# Side-chain swaps in a nanobody against a bacterial toxin

The target is a bacterial toxin, or possibly one domain of it.

Target sequence: MKTIVWDNEKNLKLKAERGVSFEDVLFHIMRGDILDLLGHPGKKHKHQQLMVVRINDYAYLVPFVETENEILLKTIIPSRKATKNYLSEDE

Starting nanobody, numbered sequentially rather than by an antibody scheme: QLQLVESGGGLVQAGGSMRLSCAASGSIINYLMGWHRQAPGKQRELVAAINDDVTAYDDSVKGRFTISRDNTKNTVYLQMNSLKVEDTAVYYCARLEFGRTEPIYWGQGTQVTVSS

Folding the sequences together gives this model.
Amino acid sequence: MKTIVWDNEKNLKLKAERGVSFEDVLFHIMRGDILDLLGHPGKKHKHQQLMVVRINDYAYLVPFVETENEILLKTIIPSRKATKNYLSEDE
Amino acid sequence: QLQLVESGGGLVQAGGSMRLSCAASGSIINYLMGWHRQAPGKQRELVAAINDDVTAYDDSVKGRFTISRDNTKNTVYLQMNSLKVEDTAVYYCARLEFGRTEPIYWGQGTQVTVSS
């Protein structure tokens, strides 16, 4: 069983700069709005995993690191490409 | 292992108030806790969630419902004010178990019935 944690200063910065927070991510995880779980591309982040989360009809990429006891959320990235790929109208 | 036991439900007149409690058999401090409800013939829906002191609410209950917790009692509360007939549902306490195939652990539920 694992708890979800994040850096509080990063969260304040995300809220101020992007209008989203890790609390928004938690709320939508609790709602069942995880669209996909992916491996993180790139060498610098190869131990991270990536959630695709739906928030207000837009898709966000949420990189996270999983340990034995915790899920550490790293950041929240709005993605036009993921929105197109996961939330297309032909659904 | 983990047990979530809801209480405080019952019959209440529209416009009234009710407080639900969810006693957990273990610590809630580092967990996302929430309340969901399921009205007759409808799907279960999230009502409110709390992680530490940060809360979030479904738009249908904002300003009327308040989620809170007491870490020393391992208990989560839902204060429901200005109740409407459409709030009638079975209310479930939940804990997020991220990283599992079944990501949410549910309590057994408590019935809330709002009469006009």

All structures here are predictions, and each effect on binding is computed from them rather than measured.

Round 1. The starting nanobody is the first reference, the design against which a swap is compared. Asn51Tyr puts an aromatic ring in CDR2, where the asparagine rests against the target's Leu26. Predicted binding is about the same, and the reference stands. The tyrosine keeps that contact, reaches target Trp6 and hydrogen-bonds to the backbone of target Ile4. These added contacts do not explain the lack of a gain.

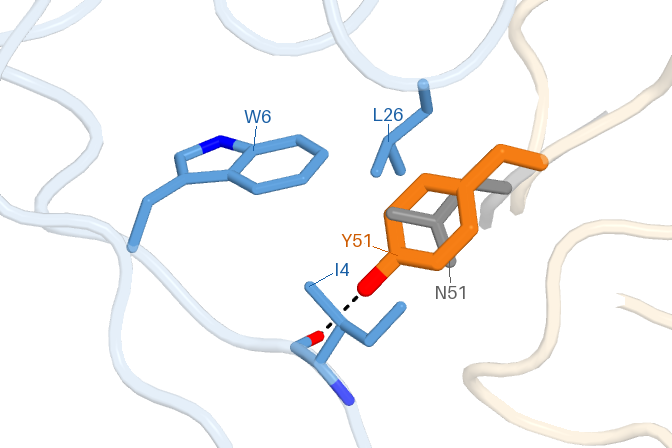
Asn51Tyr, with the old side chain in gray, the new one in orange, and target residues Ile4, Trp6 and Leu26 in blue. Throughout, dashed lines are the polar contacts of just the one model drawn; some don't hold up in repeat predictions, and the text doesn't count them.

Round 2. Asn30Asp turns an amide into a carboxylate at a CDR1 position that lies against the target's Thr3. By the model, the variant is less likely to bind, and it is dropped. It cannot be placed reliably on the target. Since the two side chains are nearly the same shape, the negative charge or the lost hydrogen-bond donor is the probable cause.

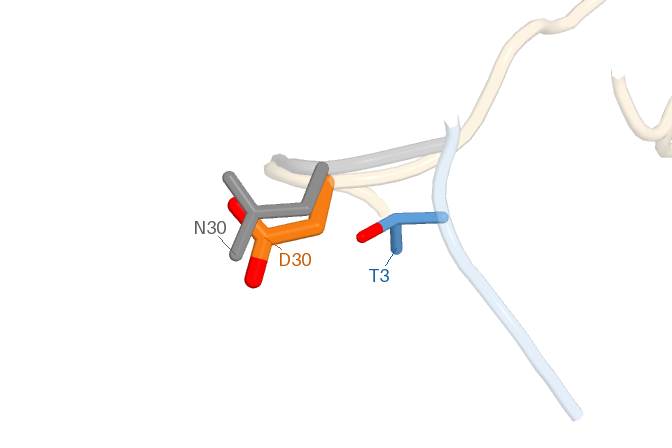
Asn30Asp beside target Thr3, with the variant superimposed on the earlier design's pose.

Round 3. Tyr57Trp enlarges a CDR2 aromatic residue that only grazes the target's Phe27. The nanobody is predicted to bind more weakly, so tyrosine stays. No dependable complex emerges. The larger indole may fit poorly, but there are no trustworthy contacts to confirm this.

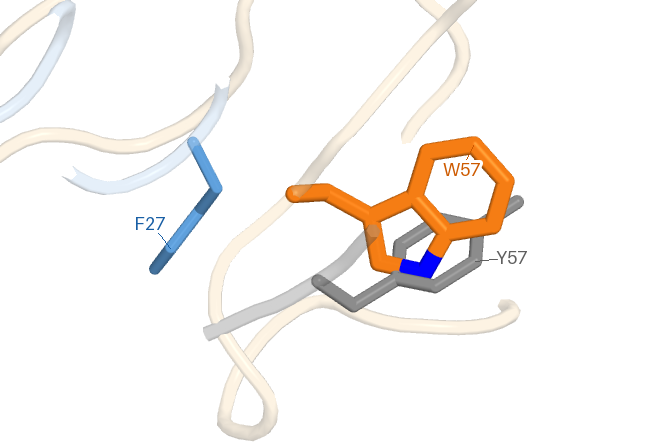
Tyr57Trp shown with target Phe27.

Round 4. At the base of CDR3, Arg95Tyr replaces a charged residue that makes marginal contact with the target's Met30. This variant is predicted to bind more tightly and becomes the reference. The tyrosine also just brushes Met30, but elsewhere binder Asn30 now meets target Met1, and binder Asp52 meets target Thr3. The benefit therefore seems indirect, perhaps a change in how the loops sit.

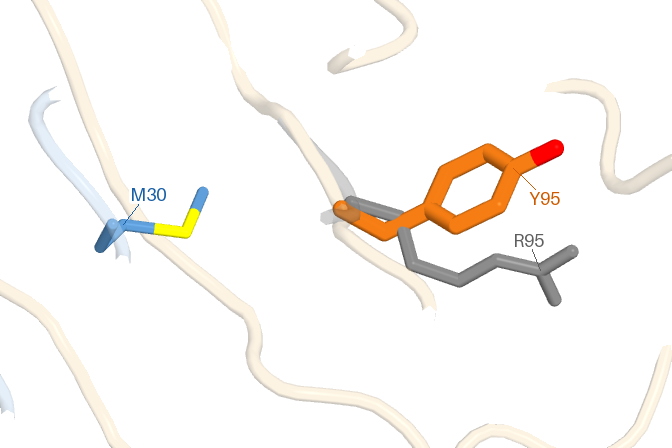
Arg95Tyr near target Met30, with the old binder superimposed on the new pose.

Round 5. Leu32Arg brings a positive charge into CDR1, where the leucine nestles among Leu26, Ile29 and Met30 of a target helix. Modelled binding is far weaker, and the swap is discarded. The variant has no convincing position on the target. Burying a guanidinium group among these nonpolar side chains would probably strip it of water without supplying a partner.

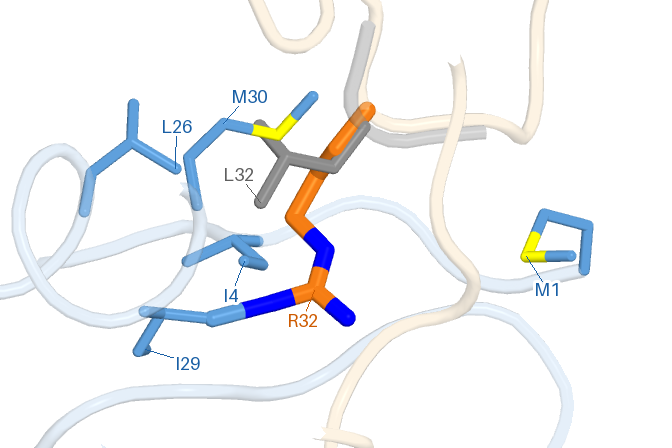
Leu32Arg with target Met1, Ile4, Leu26, Ile29 and Met30.

Round 6. Leu32His offers the same three helix residues a compact, polar ring in place of leucine. The model finds this nanobody far less likely to bind, so leucine is kept. Again the complex is uncertain. Histidine is often neutral, which suggests that avoiding charge is not enough and that the patch suits leucine's shape and aliphatic surface.

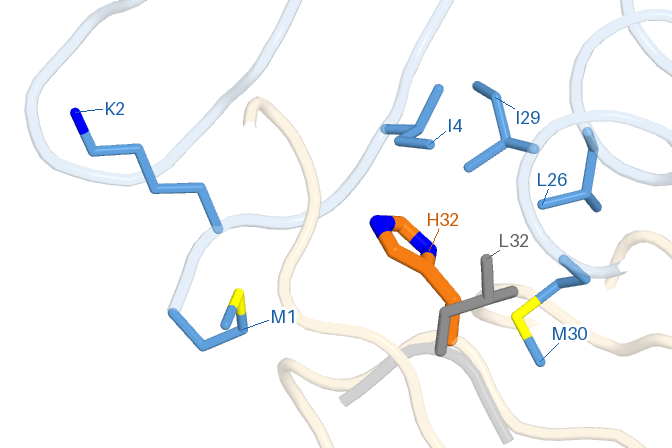
Leu32His with target Met1, Lys2, Ile4, Leu26, Ile29 and Met30.

Round 7. Asn30Val puts a branched, nonpolar side chain where the reference's asparagine touches target Met1. Predicted binding hardly changes, and the swap is not carried forward. Valine still touches Met1, while binder Val54 loses its contact with target Leu26. The amide at position 30 appears to be dispensable.

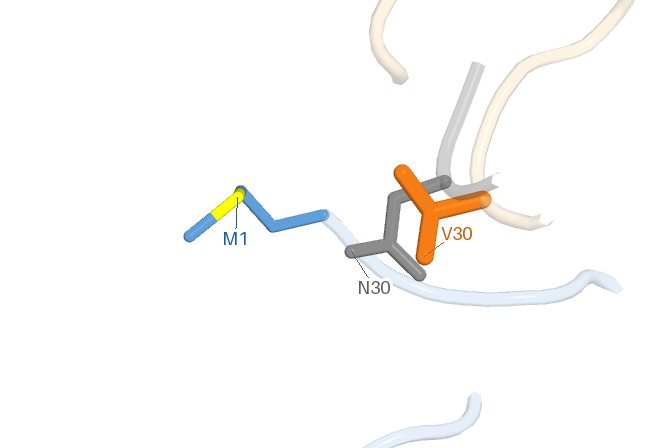
Asn30Val beside target Met1.

Round 8. In CDR2, Asp58Ile exchanges an acidic residue lying against the target's Phe27 for a hydrophobic one. The variant is expected to bind more weakly and is set aside. Isoleucine lies against the same ring, so the contacts do not account for the loss. A nonpolar neighbor does not guarantee that a nonpolar swap will help.

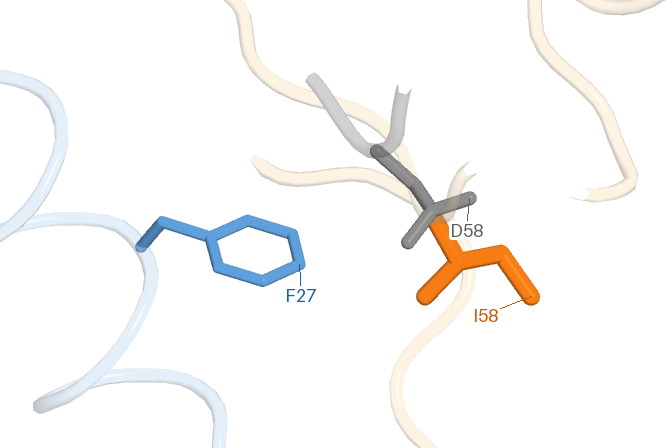
Asp58Ile beside target Phe27.

Round 9. Asp52Glu adds a methylene group to the CDR2 acid that contacts the target's Thr3. Computed binding stays level, leaving the reference as it is. Glutamate keeps the contact and adds a hydrogen bond to Thr3. The cost of ordering a more flexible side chain may offset that bond.

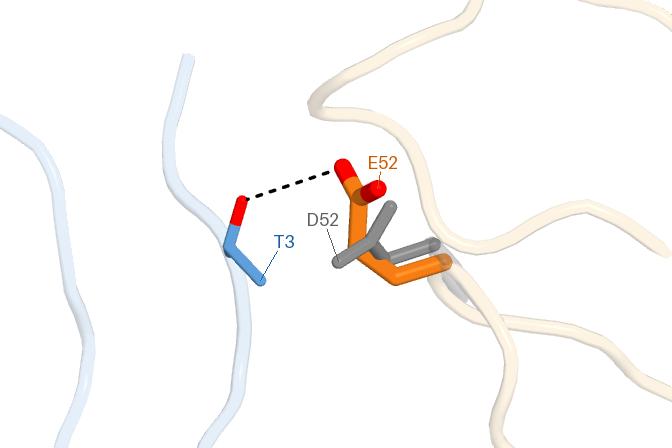
Asp52Glu shown with target Thr3.

Round 10. Leu96Val shortens a CDR3 side chain that leans on the target's Ile29 and Met30. The prediction is for weaker binding, and leucine remains. Valine touches both residues, and binder His36 gains a hydrogen bond to the Met30 backbone. However, binder Val54 parts from target Leu26, and binder Thr101 from target Ile34. The nanobody may shift to accommodate the shorter residue, at the expense of contacts farther away.

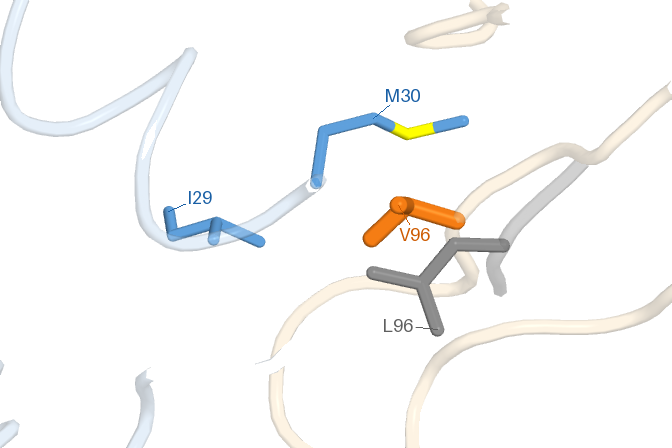
Leu96Val with target Ile29 and Met30.

Round 11. Asn51Arg lengthens and charges a residue that, in the current reference, touches target Ile4 and Leu26 and hydrogen-bonds to the Ile4 backbone. By the model, binding is less likely, and the swap is not kept. Arginine preserves the bond and lies against target Trp6 and Leu26, but binder Asp52 loses target Thr3 and binder Thr101 loses target Ile34. Its length or charge may unsettle the surrounding fit.

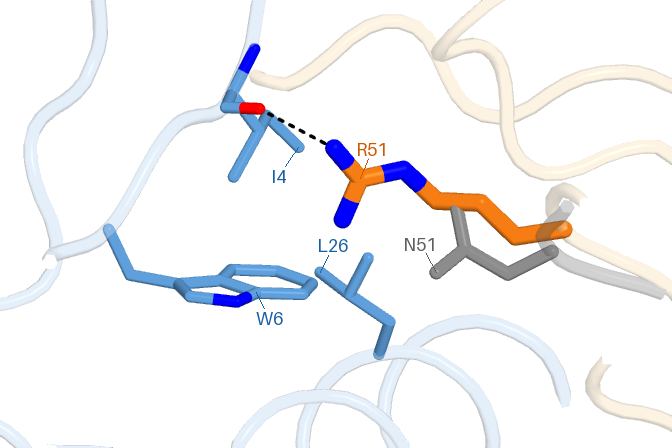
Asn51Arg with target Ile4, Trp6 and Leu26, the old binder superimposed on the new pose.

Round 12. Gly34Asp adds an acidic side chain at the end of CDR1, where glycine is just within reach of the target's Met30. The variant is predicted to bind far more weakly, so glycine stays. No reliable arrangement of the two proteins is found. Glycine may leave a hollow for the methionine, which aspartate would both crowd and make polar.

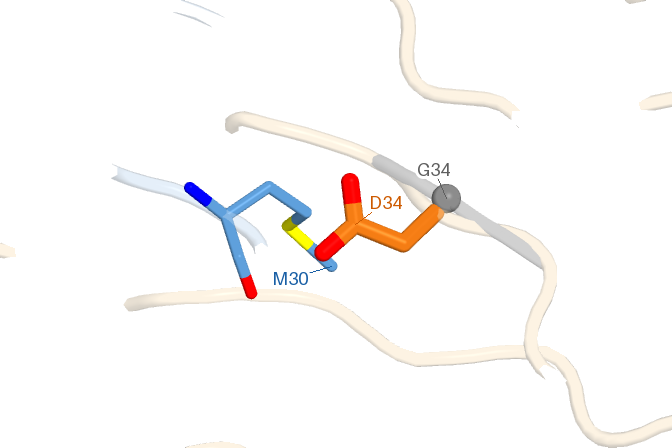
Gly34Asp near target Met30, with the variant superimposed on the earlier design's pose.

Round 13. Asn51Asp keeps the shape of the residue that meets target Ile4 and Leu26 but makes it acidic. Binding becomes far less likely in the model, and the reference is unchanged. The variant's placement is too uncertain to read contacts from. A carboxylate cannot donate a hydrogen bond, so it may forfeit the link to the Ile4 backbone while bringing charge close to nonpolar side chains.

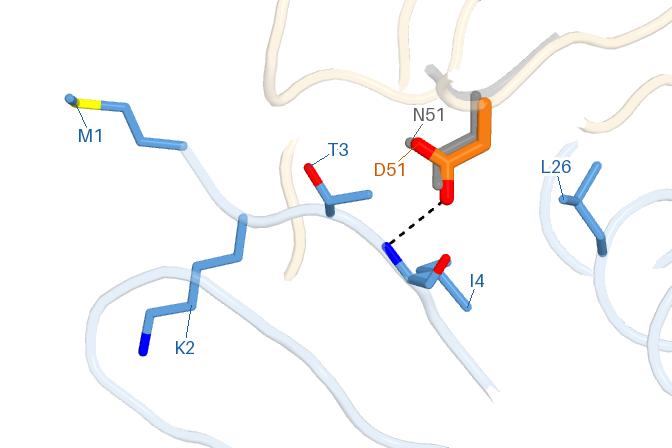
Asn51Asp with target Met1, Lys2, Thr3, Ile4 and Leu26.

Round 14. Asn30Gly removes the CDR1 side chain that rests on target Met1. Tighter binding is predicted, and this swap joins Arg95Tyr in the reference. Glycine only skims the target's Met1 and Lys2, but binder Asp52 gains a hydrogen bond to target Thr3, and binder Thr101 reaches target Leu37. Glycine's small size or backbone freedom may let the loops settle in a way that asparagine, aspartate and valine do not.

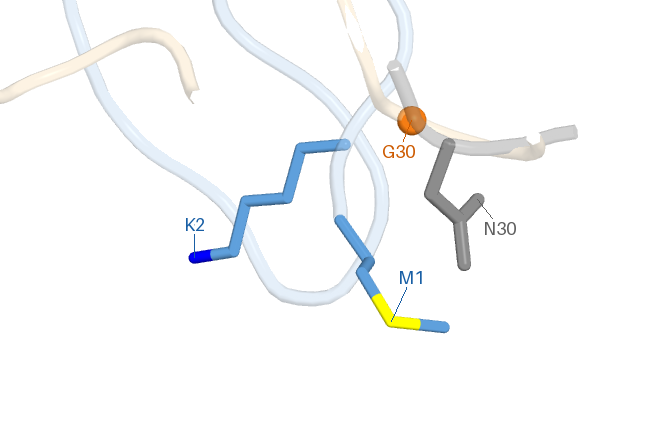
Asn30Gly beside target Met1 and Lys2.

Round 15. Asp52Asn neutralizes the acid that now both touches and hydrogen-bonds to target Thr3. This nanobody is predicted to bind more weakly, so aspartate is retained. Asparagine loses the bond and keeps only a faint contact, and binder Thr101 leaves target Leu37. Given that glutamate is tolerated in the earlier reference, a carboxylate seems the preferred partner for this threonine.

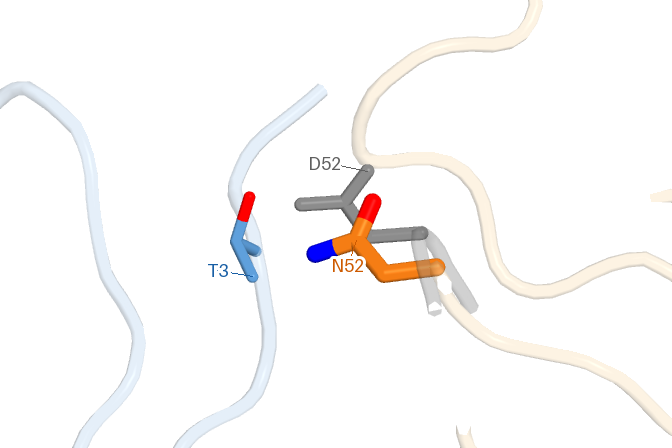
Asp52Asn beside target Thr3.

Round 16. Gly34Tyr installs a large, uncharged ring at the glycine bordering target Met30. The model makes binding far less likely, and the swap is dropped. The variant yields no trustworthy complex. Because a neutral residue fares as poorly as aspartate, crowding is a more plausible explanation than charge alone.

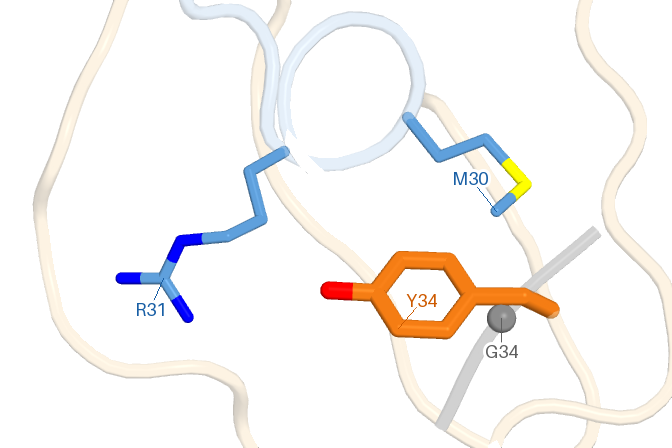
Gly34Tyr with target Met30 and Arg31.

Round 17. Ala94Phe adds a phenyl ring at the start of CDR3, where alanine makes slight contact with target Met30. Predicted binding is far weaker, and alanine stays. The ring does press against Met30, binder Gly30 forms a backbone-to-backbone hydrogen bond with target Lys2, and binder Leu32 reaches target Ile4. Yet Leu32 loses target Ile29, and binder Thr101 loses target Leu37. The bulk may displace the target helix, although these exchanges do not fully explain so large a loss.

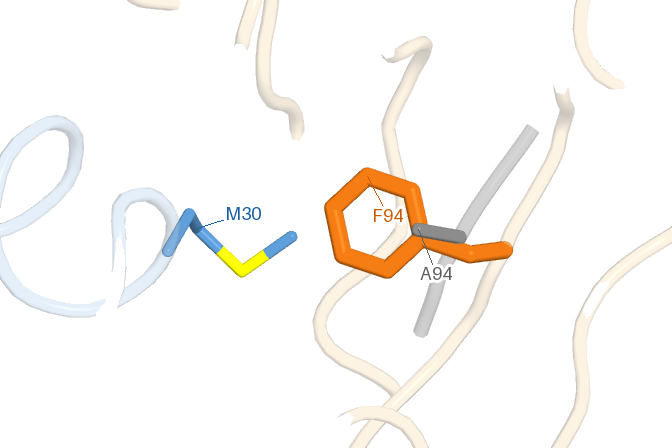
Ala94Phe shown with target Met30.

Round 18. Asn51Gln extends by a methylene group the amide that, in this reference, touches target Ile4 and hydrogen-bonds to its backbone. The variant is predicted to bind far more tightly and becomes the reference. Glutamine keeps the bond while fitting against the target's Thr3, Ile4 and Leu26. New hydrogen bonds join the backbone of binder Gly30 to target Thr3, and binder His36 to the backbone of target Met30. In exchange, binder Asp52 loses its bond to Thr3, and binder Leu32 and Phe98 lose target Ile29. Glutamine probably supplies useful reach without tyrosine's bulk or the charge of arginine or aspartate.

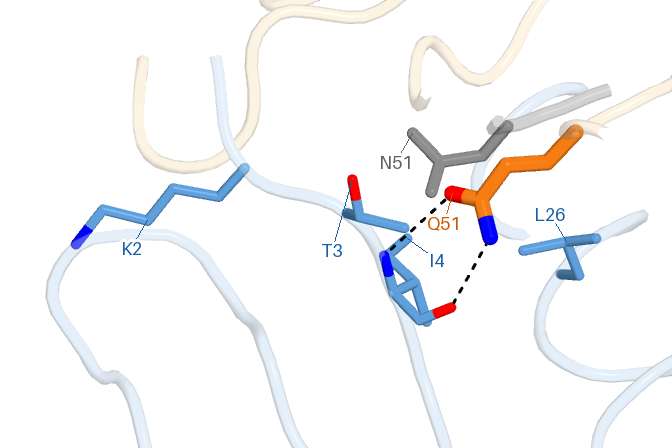
Asn51Gln with target Lys2, Thr3, Ile4 and Leu26.

Round 19. Gly34Leu places an aliphatic side chain at the glycine next to target Met30. Far weaker binding is predicted, and the reference holds. The model cannot settle on a bound arrangement. Leucine ordinarily pairs well with methionine, so its sharing the fate of aspartate and tyrosine points to a lack of room.

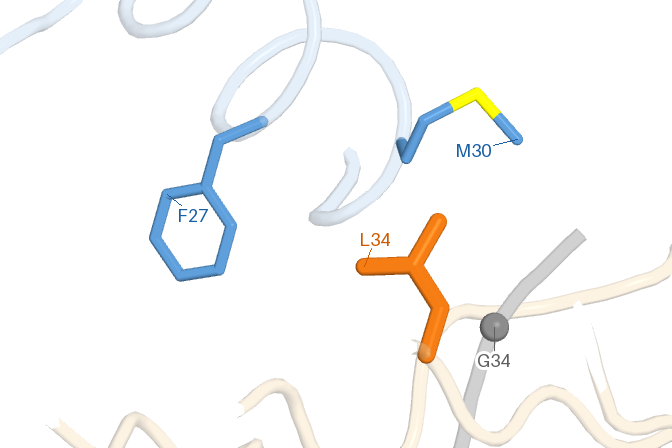
Gly34Leu with target Phe27 and Met30.

The best design of the series carries Asn30Gly, Asn51Gln and Arg95Tyr. It is predicted to bind far more tightly than the starting nanobody, and its interface is modelled with confidence.

Final sequence: QLQLVESGGGLVQAGGSMRLSCAASGSIIGYLMGWHRQAPGKQRELVAAIQDDVTAYDDSVKGRFTISRDNTKNTVYLQMNSLKVEDTAVYYCAYLEFGRTEPIYWGQGTQVTVSS

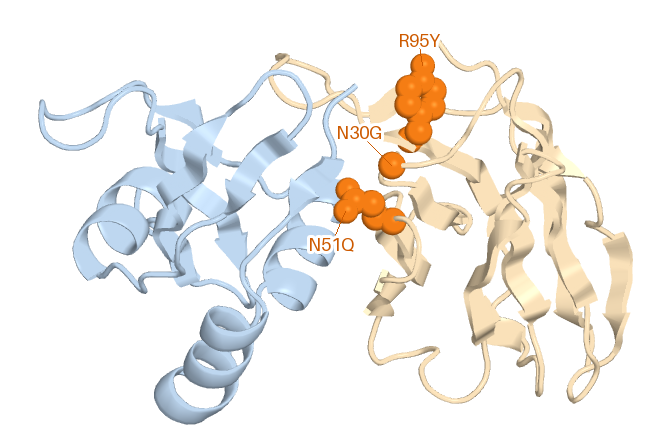
The final complex, with the target in pale blue, the binder in pale orange, and the side chains that differ from the start as orange spheres.

The predictions favor a binder that covers the target helix from Leu26 to Arg31 with mostly nonpolar side chains. Binder Leu32, Leu46 and Leu96 do this, supported by Ala49, Val54, Ala56 and Ile104, while His36 hydrogen-bonds to the helix backbone. The ring of binder Phe98 covers the target's Met51, Phe64 and Ile71.

Along the target's N-terminal residues, the predictions favor well-placed hydrogen bonds. In the binder, that means a neutral glutamine at 51 reaching the backbone of target Ile4, a glycine at 30 whose backbone meets target Thr3, and Glu97 bonding to the backbone of target Met1. Tyrosine is preferred to arginine at 95, and an acid to an amide at 52, though the latter comparison precedes Asn51Gln.

The clearest things to avoid in the binder, by the model, are polar or charged residues at 32, aspartate at 51, and bulk at Gly34 or Ala94, which appear to leave room for the target's Met30. Smaller predicted penalties attend aspartate at 30, arginine at 51, tryptophan at 57, isoleucine at 58 and valine at 96.